# Minibinder mutations against an HTH luxR-type domain

A glycine set between two arginines, in a loop just past the end of a helix, is the most distinctive residue of this site. With no side chain, it leaves its backbone open to a partner. The target is an HTH luxR-type domain-containing protein from the PVC group, possibly one domain of a longer chain, and the binder is a helical miniprotein of 94 residues.

Target sequence: MKQRVLLQVGESSDGEVPPDLTLLSNRELEVFQLIGRGRQTREIADSLNLSVKTIETYRGNIKAKLKLDTSTDLICRAVRWAVEQGLQ

Starting binder: SIEAVLRELRELERAELERVRRLVREEAQEGGSPDVEEELSSIVTQFVRIQYEAAERAAADLSEEERRQVRRAIAEEPYRLVAEFRRLRAEAAQ

Co-folded model of the target and the binder:
Amino acid sequence: MKQRVLLQVGESSDGEVPPDLTLLSNRELEVFQLIGRGRQTREIADSLNLSVKTIETYRGNIKAKLKLDTSTDLICRAVRWAVEQGLQ
Amino acid sequence: SIEAVLRELRELERAELERVRRLVREEAQEGGSPDVEEELSSIVTQFVRIQYEAAERAAADLSEEERRQVRRAIAEEPYRLVAEFRRLRAEAAQ
């Protein structure tokens, strides 16, 4: 039921993070949020001062942890999270 | 106005849907394109960026509640784009 609480219009909720997102490391969450803001891999790499290959590795790890099949599934989930963060 | 911003977002979605339709047609004509998922990923990424840019340009004229409505629309539209891609791809494979 944790996801129901997150989907409330609950701004600044000390509420529950979706269970799958708790699997992400802090750096993975940073990458995830930048993906959700429409940043390309090279832009994310530049922003975080990392190589493109490193960002591609993070994307692969995030997909595995969130059980997402494709890069587009990753983008869609990331956009939803980024927007939910702005609503909080 | 909020109506004008939402109309712009819908127009951007329509344009991107046409890009998705072209991608599916090209895949069907080629008998399978090797990077169709990467091309779709690029389309979706650019779409998200364009939506945020449109929303950011309008933000000064919107209330906080109106900004939330725009952000909600932005969150929902990429899912529709991907769903349409999958539907069209399935139809092309009939």

No affinities were measured, and all structures and outcomes here are predictions.

The starting binder engaged the target through its second and third helices. On the second, Thr45 and Val48 covered that glycine, the target's Gly38, while Arg49 formed a salt bridge with target Glu43. The third lay along the target helix bearing Cys76, Arg80 and Val83. Each variant was made from, and compared with, the best design so far, called the template. Mutations always refer to the binder.

## Glu37Ala

Glu37Ala was predicted to be tolerated, with no real gain, and the template stayed as it was. This glutamate on the second helix had only grazed the target's Thr70 and Thr72, and alanine made no lasting contact. A side chain so lightly engaged probably had little to lose.

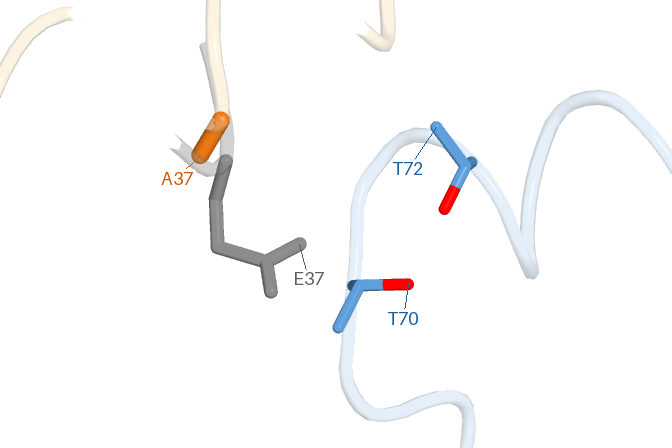
Glu37Ala near Thr70 and Thr72, with the old side chain in gray, the new one in orange and target residues in blue. Here and below, any dashes link polar atoms that lie close in one sampled model; the text follows the consensus of the predictions, so the two can differ.

## Arg49Phe

With Arg49Phe, predicted binding was weaker, and the mutation was dropped. The salt bridge to target Glu43 disappeared, and phenylalanine merely brushed the target's Gly38 and Arg39. Binder Tyr79 also lost its packing against target Arg80. An uncharged ring appeared to be a poor substitute for a long, positive side chain beside this polar loop.

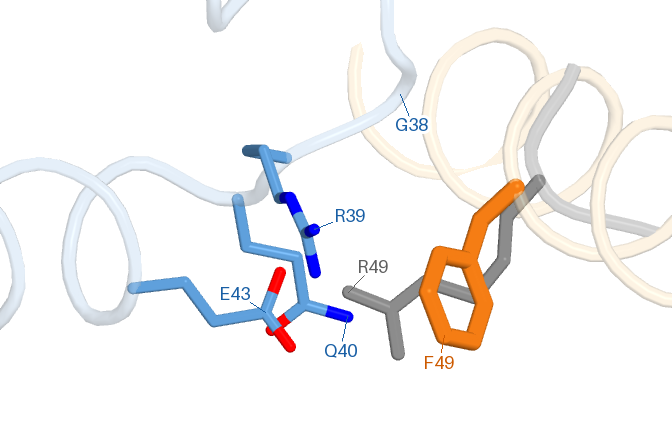
Arg49Phe with the target's Gly38, Arg39, Gln40 and Glu43.

## Ala73Val

Ala73Val was predicted to be neutral and was not kept. Neither residue at this third-helix position held a contact with the target. A salt bridge appeared elsewhere, between binder Glu76 and target Arg80, but brought no evident benefit.

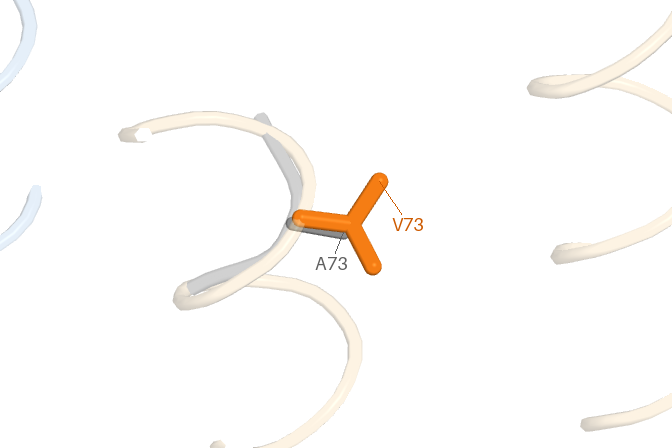
Ala73Val, with no target residue near enough to be drawn.

## Ala59Trp

The modelled interface improved with Ala59Trp, which became the template. Alanine, late in the second helix, had been out of reach of the target, whereas tryptophan lay against target Leu87. Binder Tyr52 joined it there, and binder Arg49 settled onto target Gly38. Covering an exposed leucine with a broad aromatic ring plausibly outweighed the loss of Tyr52's hydrogen bond to the target's Gly36 backbone and of binder Ala75's contact with target Val83.

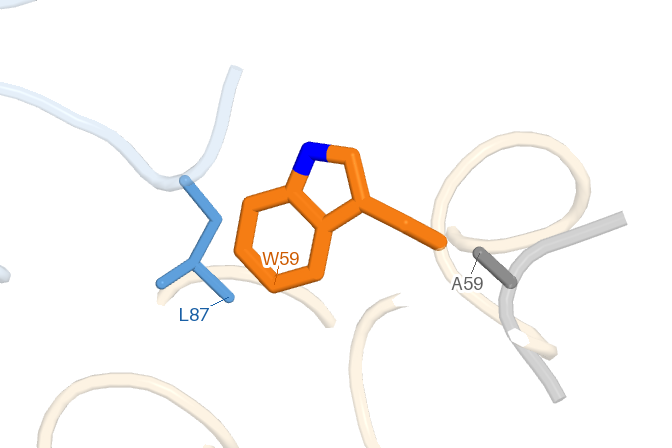
Ala59Trp beside the target's Leu87.

## Leu40Thr and Arg49Thr

Together, Leu40Thr and Arg49Thr were predicted to be severely damaging, and both were discarded. On the second helix, Leu40 had rested against target Thr72, which the shorter threonine scarcely reached. Thr49 hydrogen-bonded to the target's Gly38 backbone but gave up arginine's packing there and its salt bridge to Glu43. New contacts from binder Val82 to target Thr72 and Cys76 did not compensate. Shortening both side chains may have loosened the helix, though the damage could not be divided between them.

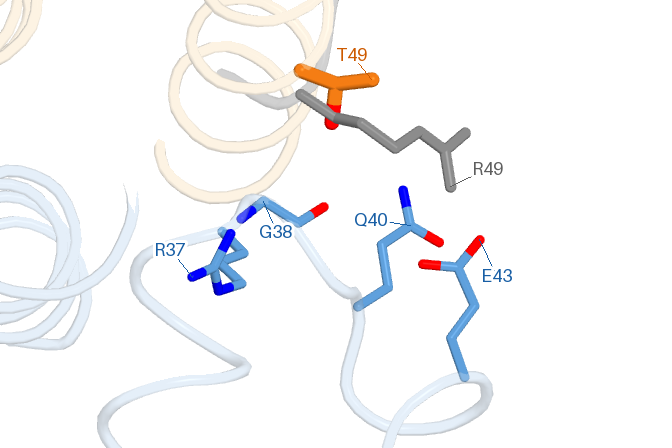
Arg49Thr with the target's Arg37, Gly38, Gln40 and Glu43.

## Leu40Phe

Leu40Phe made the modelled interface deteriorate, so leucine remained. Phenylalanine still met target Thr72, and binder Val44 began to touch it too, while binder Tyr79 lost a hydrogen bond to the target's Arg77 backbone. A rigid ring may have fitted less comfortably here, but the contacts offered no clear explanation.

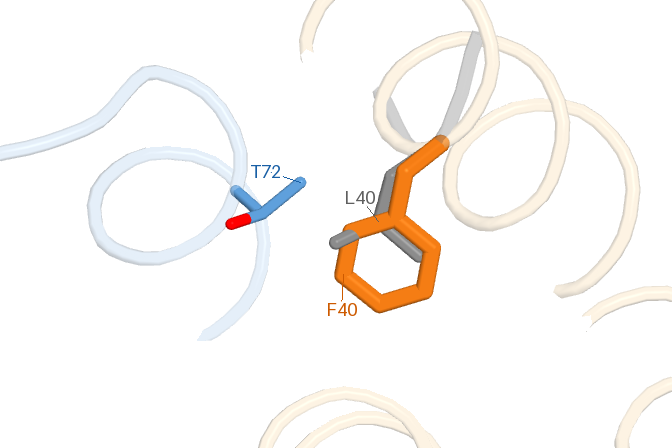
Leu40Phe next to the target's Thr72.

## Arg49Asn

Arg49Asn was predicted to be deleterious and was set aside. Asparagine made no salt bridge with target Glu43 and only skimmed Gly38, with which binder Thr45 also lost contact. Polarity alone did not seem sufficient: like phenylalanine and threonine, asparagine lacked arginine's combination of reach and positive charge.

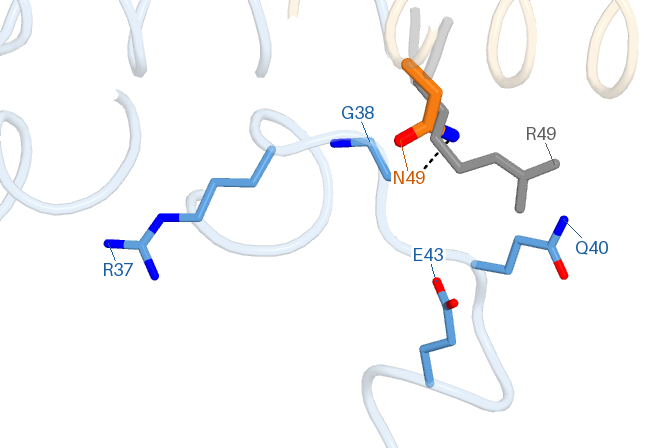
Arg49Asn with the target's Arg37, Gly38, Gln40 and Glu43.

## Arg71Ile

Predicted binding weakened with Arg71Ile, and the template was unchanged. From the third helix, arginine had both leaned on target Val83 and hydrogen-bonded to its backbone. Isoleucine touched target Val83 and Leu87 but could not donate that bond. Binder Tyr52 and Trp59 also left Leu87 for the target's Leu6 and Val5, respectively. The added hydrophobic contact may have come at the price of both a polar anchor and the aromatic packing around Leu87.

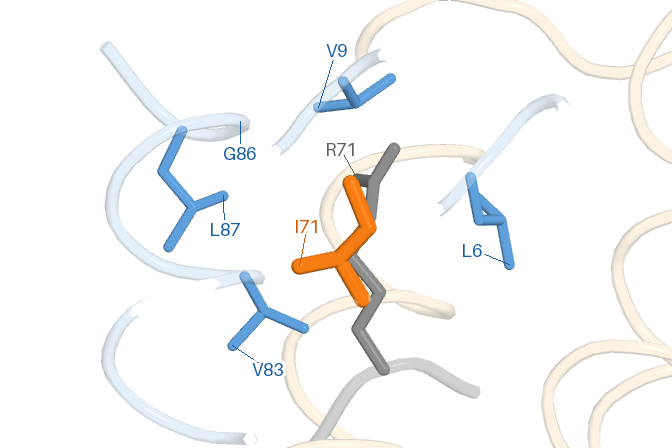
Arg71Ile with the target's Leu6, Val9, Val83, Gly86 and Leu87.

## Val48Leu

Val48Leu was predicted to be strongly deleterious and was not carried forward. In the middle of the second helix, valine had fitted against the target's Arg37, Gly38 and Val79, and leucine kept only the latter two. Binder Arg49 came away from Gly38, and binder Ile74 from target Val83. Such a large penalty for a single extra carbon suggested a tight space, in which a longer side chain shifted the surrounding interface.

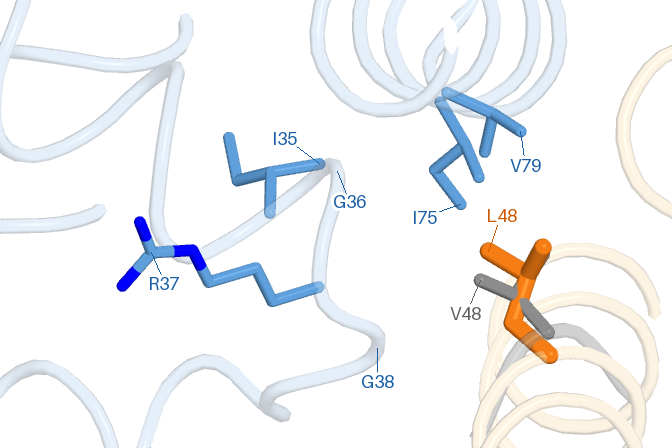
Val48Leu among the target's Ile35, Gly36, Arg37, Gly38, Ile75 and Val79.

## Ser41Glu and Val44Leu

The pairing of Ser41Glu and Val44Leu was predicted to be advantageous, and both joined Trp59 in the template. Ser41, on the second helix, had made only glancing contacts, whereas glutamate formed a salt bridge with target Arg59 and lay against Ser71. One turn along, leucine kept valine's contact with target Ile75 and extended to Thr72. Binder Pro78 also met target Val79. Charge pairing and fuller packing were both plausible contributors, but neither mutation was tested alone.

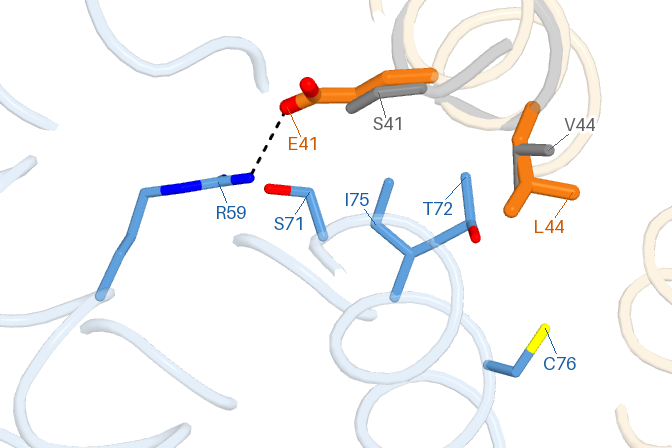
Ser41Glu and Val44Leu with the target's Arg59, Ser71, Thr72, Ile75 and Cys76.

## Ala75Val

Ala75Val gave stronger predicted binding and was added to the template. Alanine on the third helix had hardly reached the target's Val79 and Arg80, while valine sat against Arg80 and Val83. Its branched side chain probably filled a gap beside the valine and the arginine's hydrocarbon stem. The gain came even though binder Pro78 left target Val79, and binder Tyr79 lost its hold on target Arg80 and the Arg77 backbone.

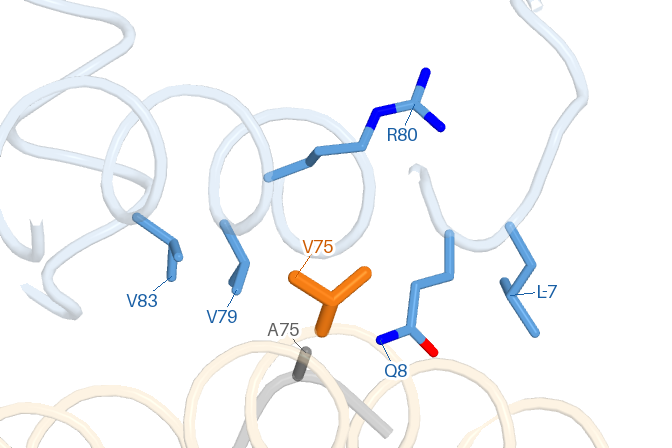
Ala75Val with the target's Leu7, Gln8, Val79, Arg80 and Val83.

## Tyr79Glu

For Tyr79Glu, predicted binding was essentially unchanged, and tyrosine stayed. Glutamate preserved this third-helix position's contact with target Cys76 and added a salt bridge to Arg80. An exposed ion pair often barely repays the cost of displacing water, which may be why it brought no gain.

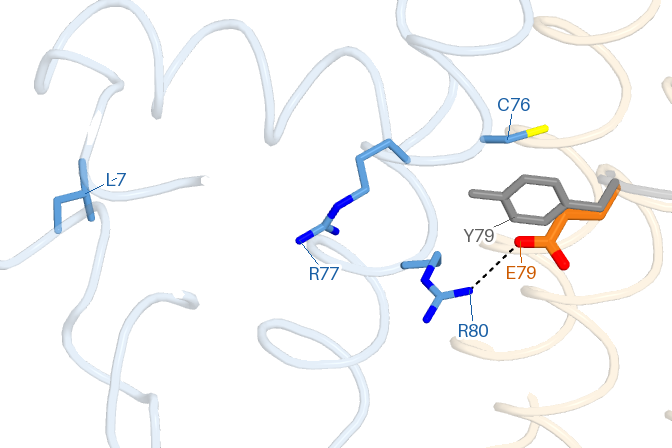
Tyr79Glu with the target's Leu7, Cys76, Arg77 and Arg80.

## Glu56Phe

The modelled interface deteriorated with Glu56Phe, which was left out. In the template, this second-helix glutamate had formed a salt bridge with target Arg37. Phenylalanine contacted target Leu87 instead, and binder Tyr52 lost touch with target Ala82. With Tyr52 and Trp59 already on Leu87, another ring was probably worth less than the charge pair it replaced.

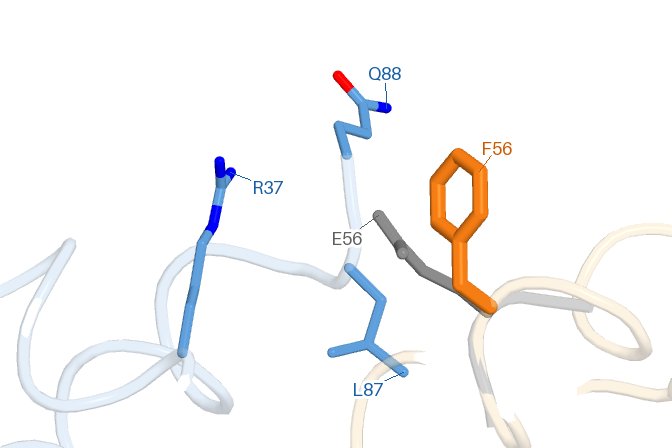
Glu56Phe with the target's Arg37, Leu87 and Gln88.

## Ile74Leu

Ile74Leu was predicted to be tolerated but no better, so isoleucine was retained. Both isomers reached target Val83 from the third helix, and in the variant binder Tyr52 touched it as well. The position appeared to accept either shape of aliphatic side chain.

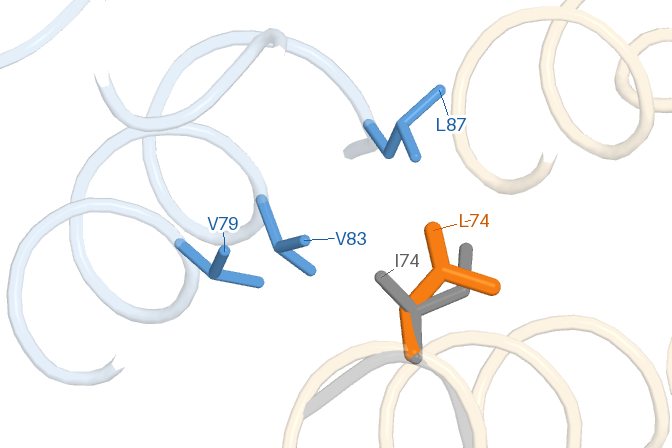
Ile74Leu with the target's Val79, Val83 and Leu87.

## Leu40Met

The modelled interface held level with Leu40Met, and the template stood. Methionine made only slight contact with target Thr72, while binder Val82 picked up Thr72 and Cys76. Binder Val48 shifted from the target's Arg37 and Gly38 toward Ile75. Since phenylalanine had kept the Thr72 contact and fared worse, a flexible aliphatic shape may have mattered more than that contact itself.

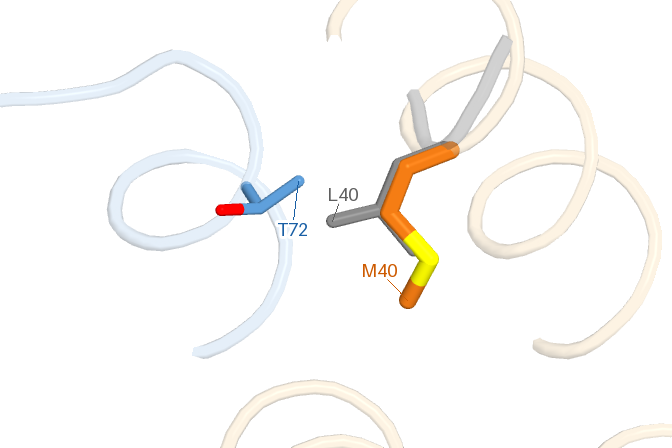
Leu40Met next to the target's Thr72.

## Glu76Met

Glu76Met was predicted to be neutral and was not adopted. Neither side chain engaged the target consistently from this spot on the third helix, so removing the charge presumably cost the interface little.

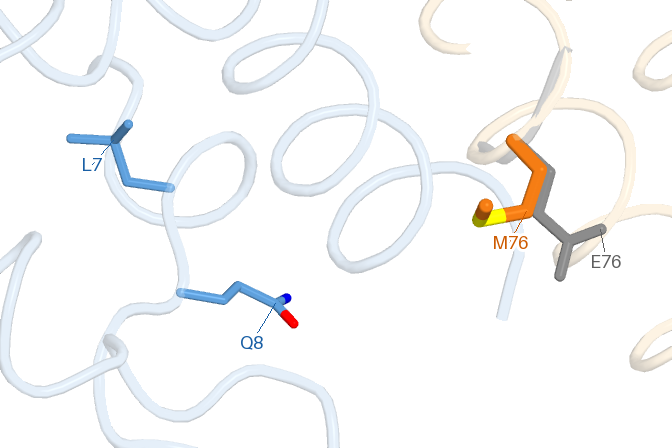
Glu76Met near the target's Leu7 and Gln8.

## Tyr79Asn

Tyr79Asn left predicted binding about the same, and the template was kept. Asparagine touched target Cys76, just as tyrosine and glutamate had. With Val75 in place, the aromatic ring seemed dispensable.

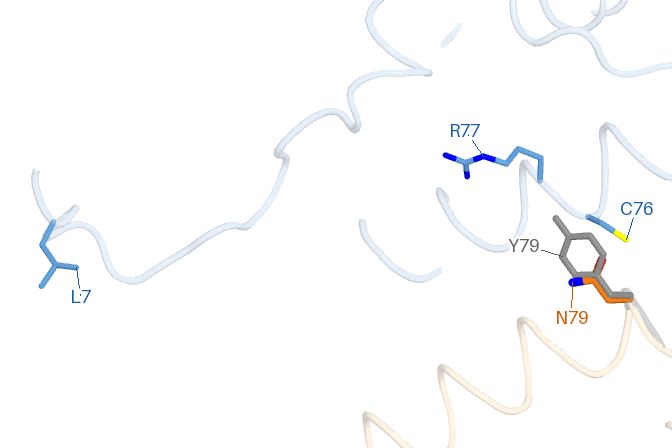
Tyr79Asn with the target's Leu7, Cys76 and Arg77.

## What the predictions favored

The best design carried Ser41Glu, Val44Leu, Ala59Trp and Ala75Val. Its interface was modelled with confidence, and its predicted binding was far stronger than that of the starting binder.

Final binder: SIEAVLRELRELERAELERVRRLVREEAQEGGSPDVEEELESILTQFVRIQYEAAERAWADLSEEERRQVRRAIVEEPYRLVAEFRRLRAEAAQ

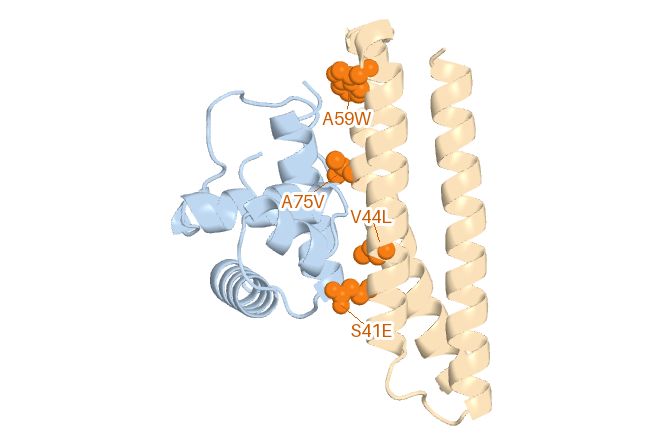
The final complex, with the target in pale blue, the binder in pale orange and the side chains that differ from the start as orange spheres.

The predictions favored hydrophobic side chains sized to each part of the site. On the binder, that meant compact Val48 against the target's Gly38 and Val79, Tyr52 and Trp59 over Leu87, and Val75 with isoleucine or leucine at position 74 against Val83. Near target Thr72 and Ile75, leucine or methionine suited position 40, and Leu44 was favored together with Glu41.

Around this core, the models favored charged residues: binder Glu41 and Glu56 facing the target's Arg59 and Arg37, and binder Arg71 bonding to backbone, that of Leu87 in the final model. Arginine was also preferred at binder position 49, although the final model showed it lying on target Gly38 without the earlier bridge to Glu43. Binder Arg86 paired with target Asp73 but was never varied, and positions 37, 73, 76 and 79 tolerated the changes tried.

The predictions argued against extra bulk at binder positions 40 and 48, against shorter, uncharged replacements for Arg49, and against trading Glu56 or Arg71 for more hydrophobic contact with the target's Leu87.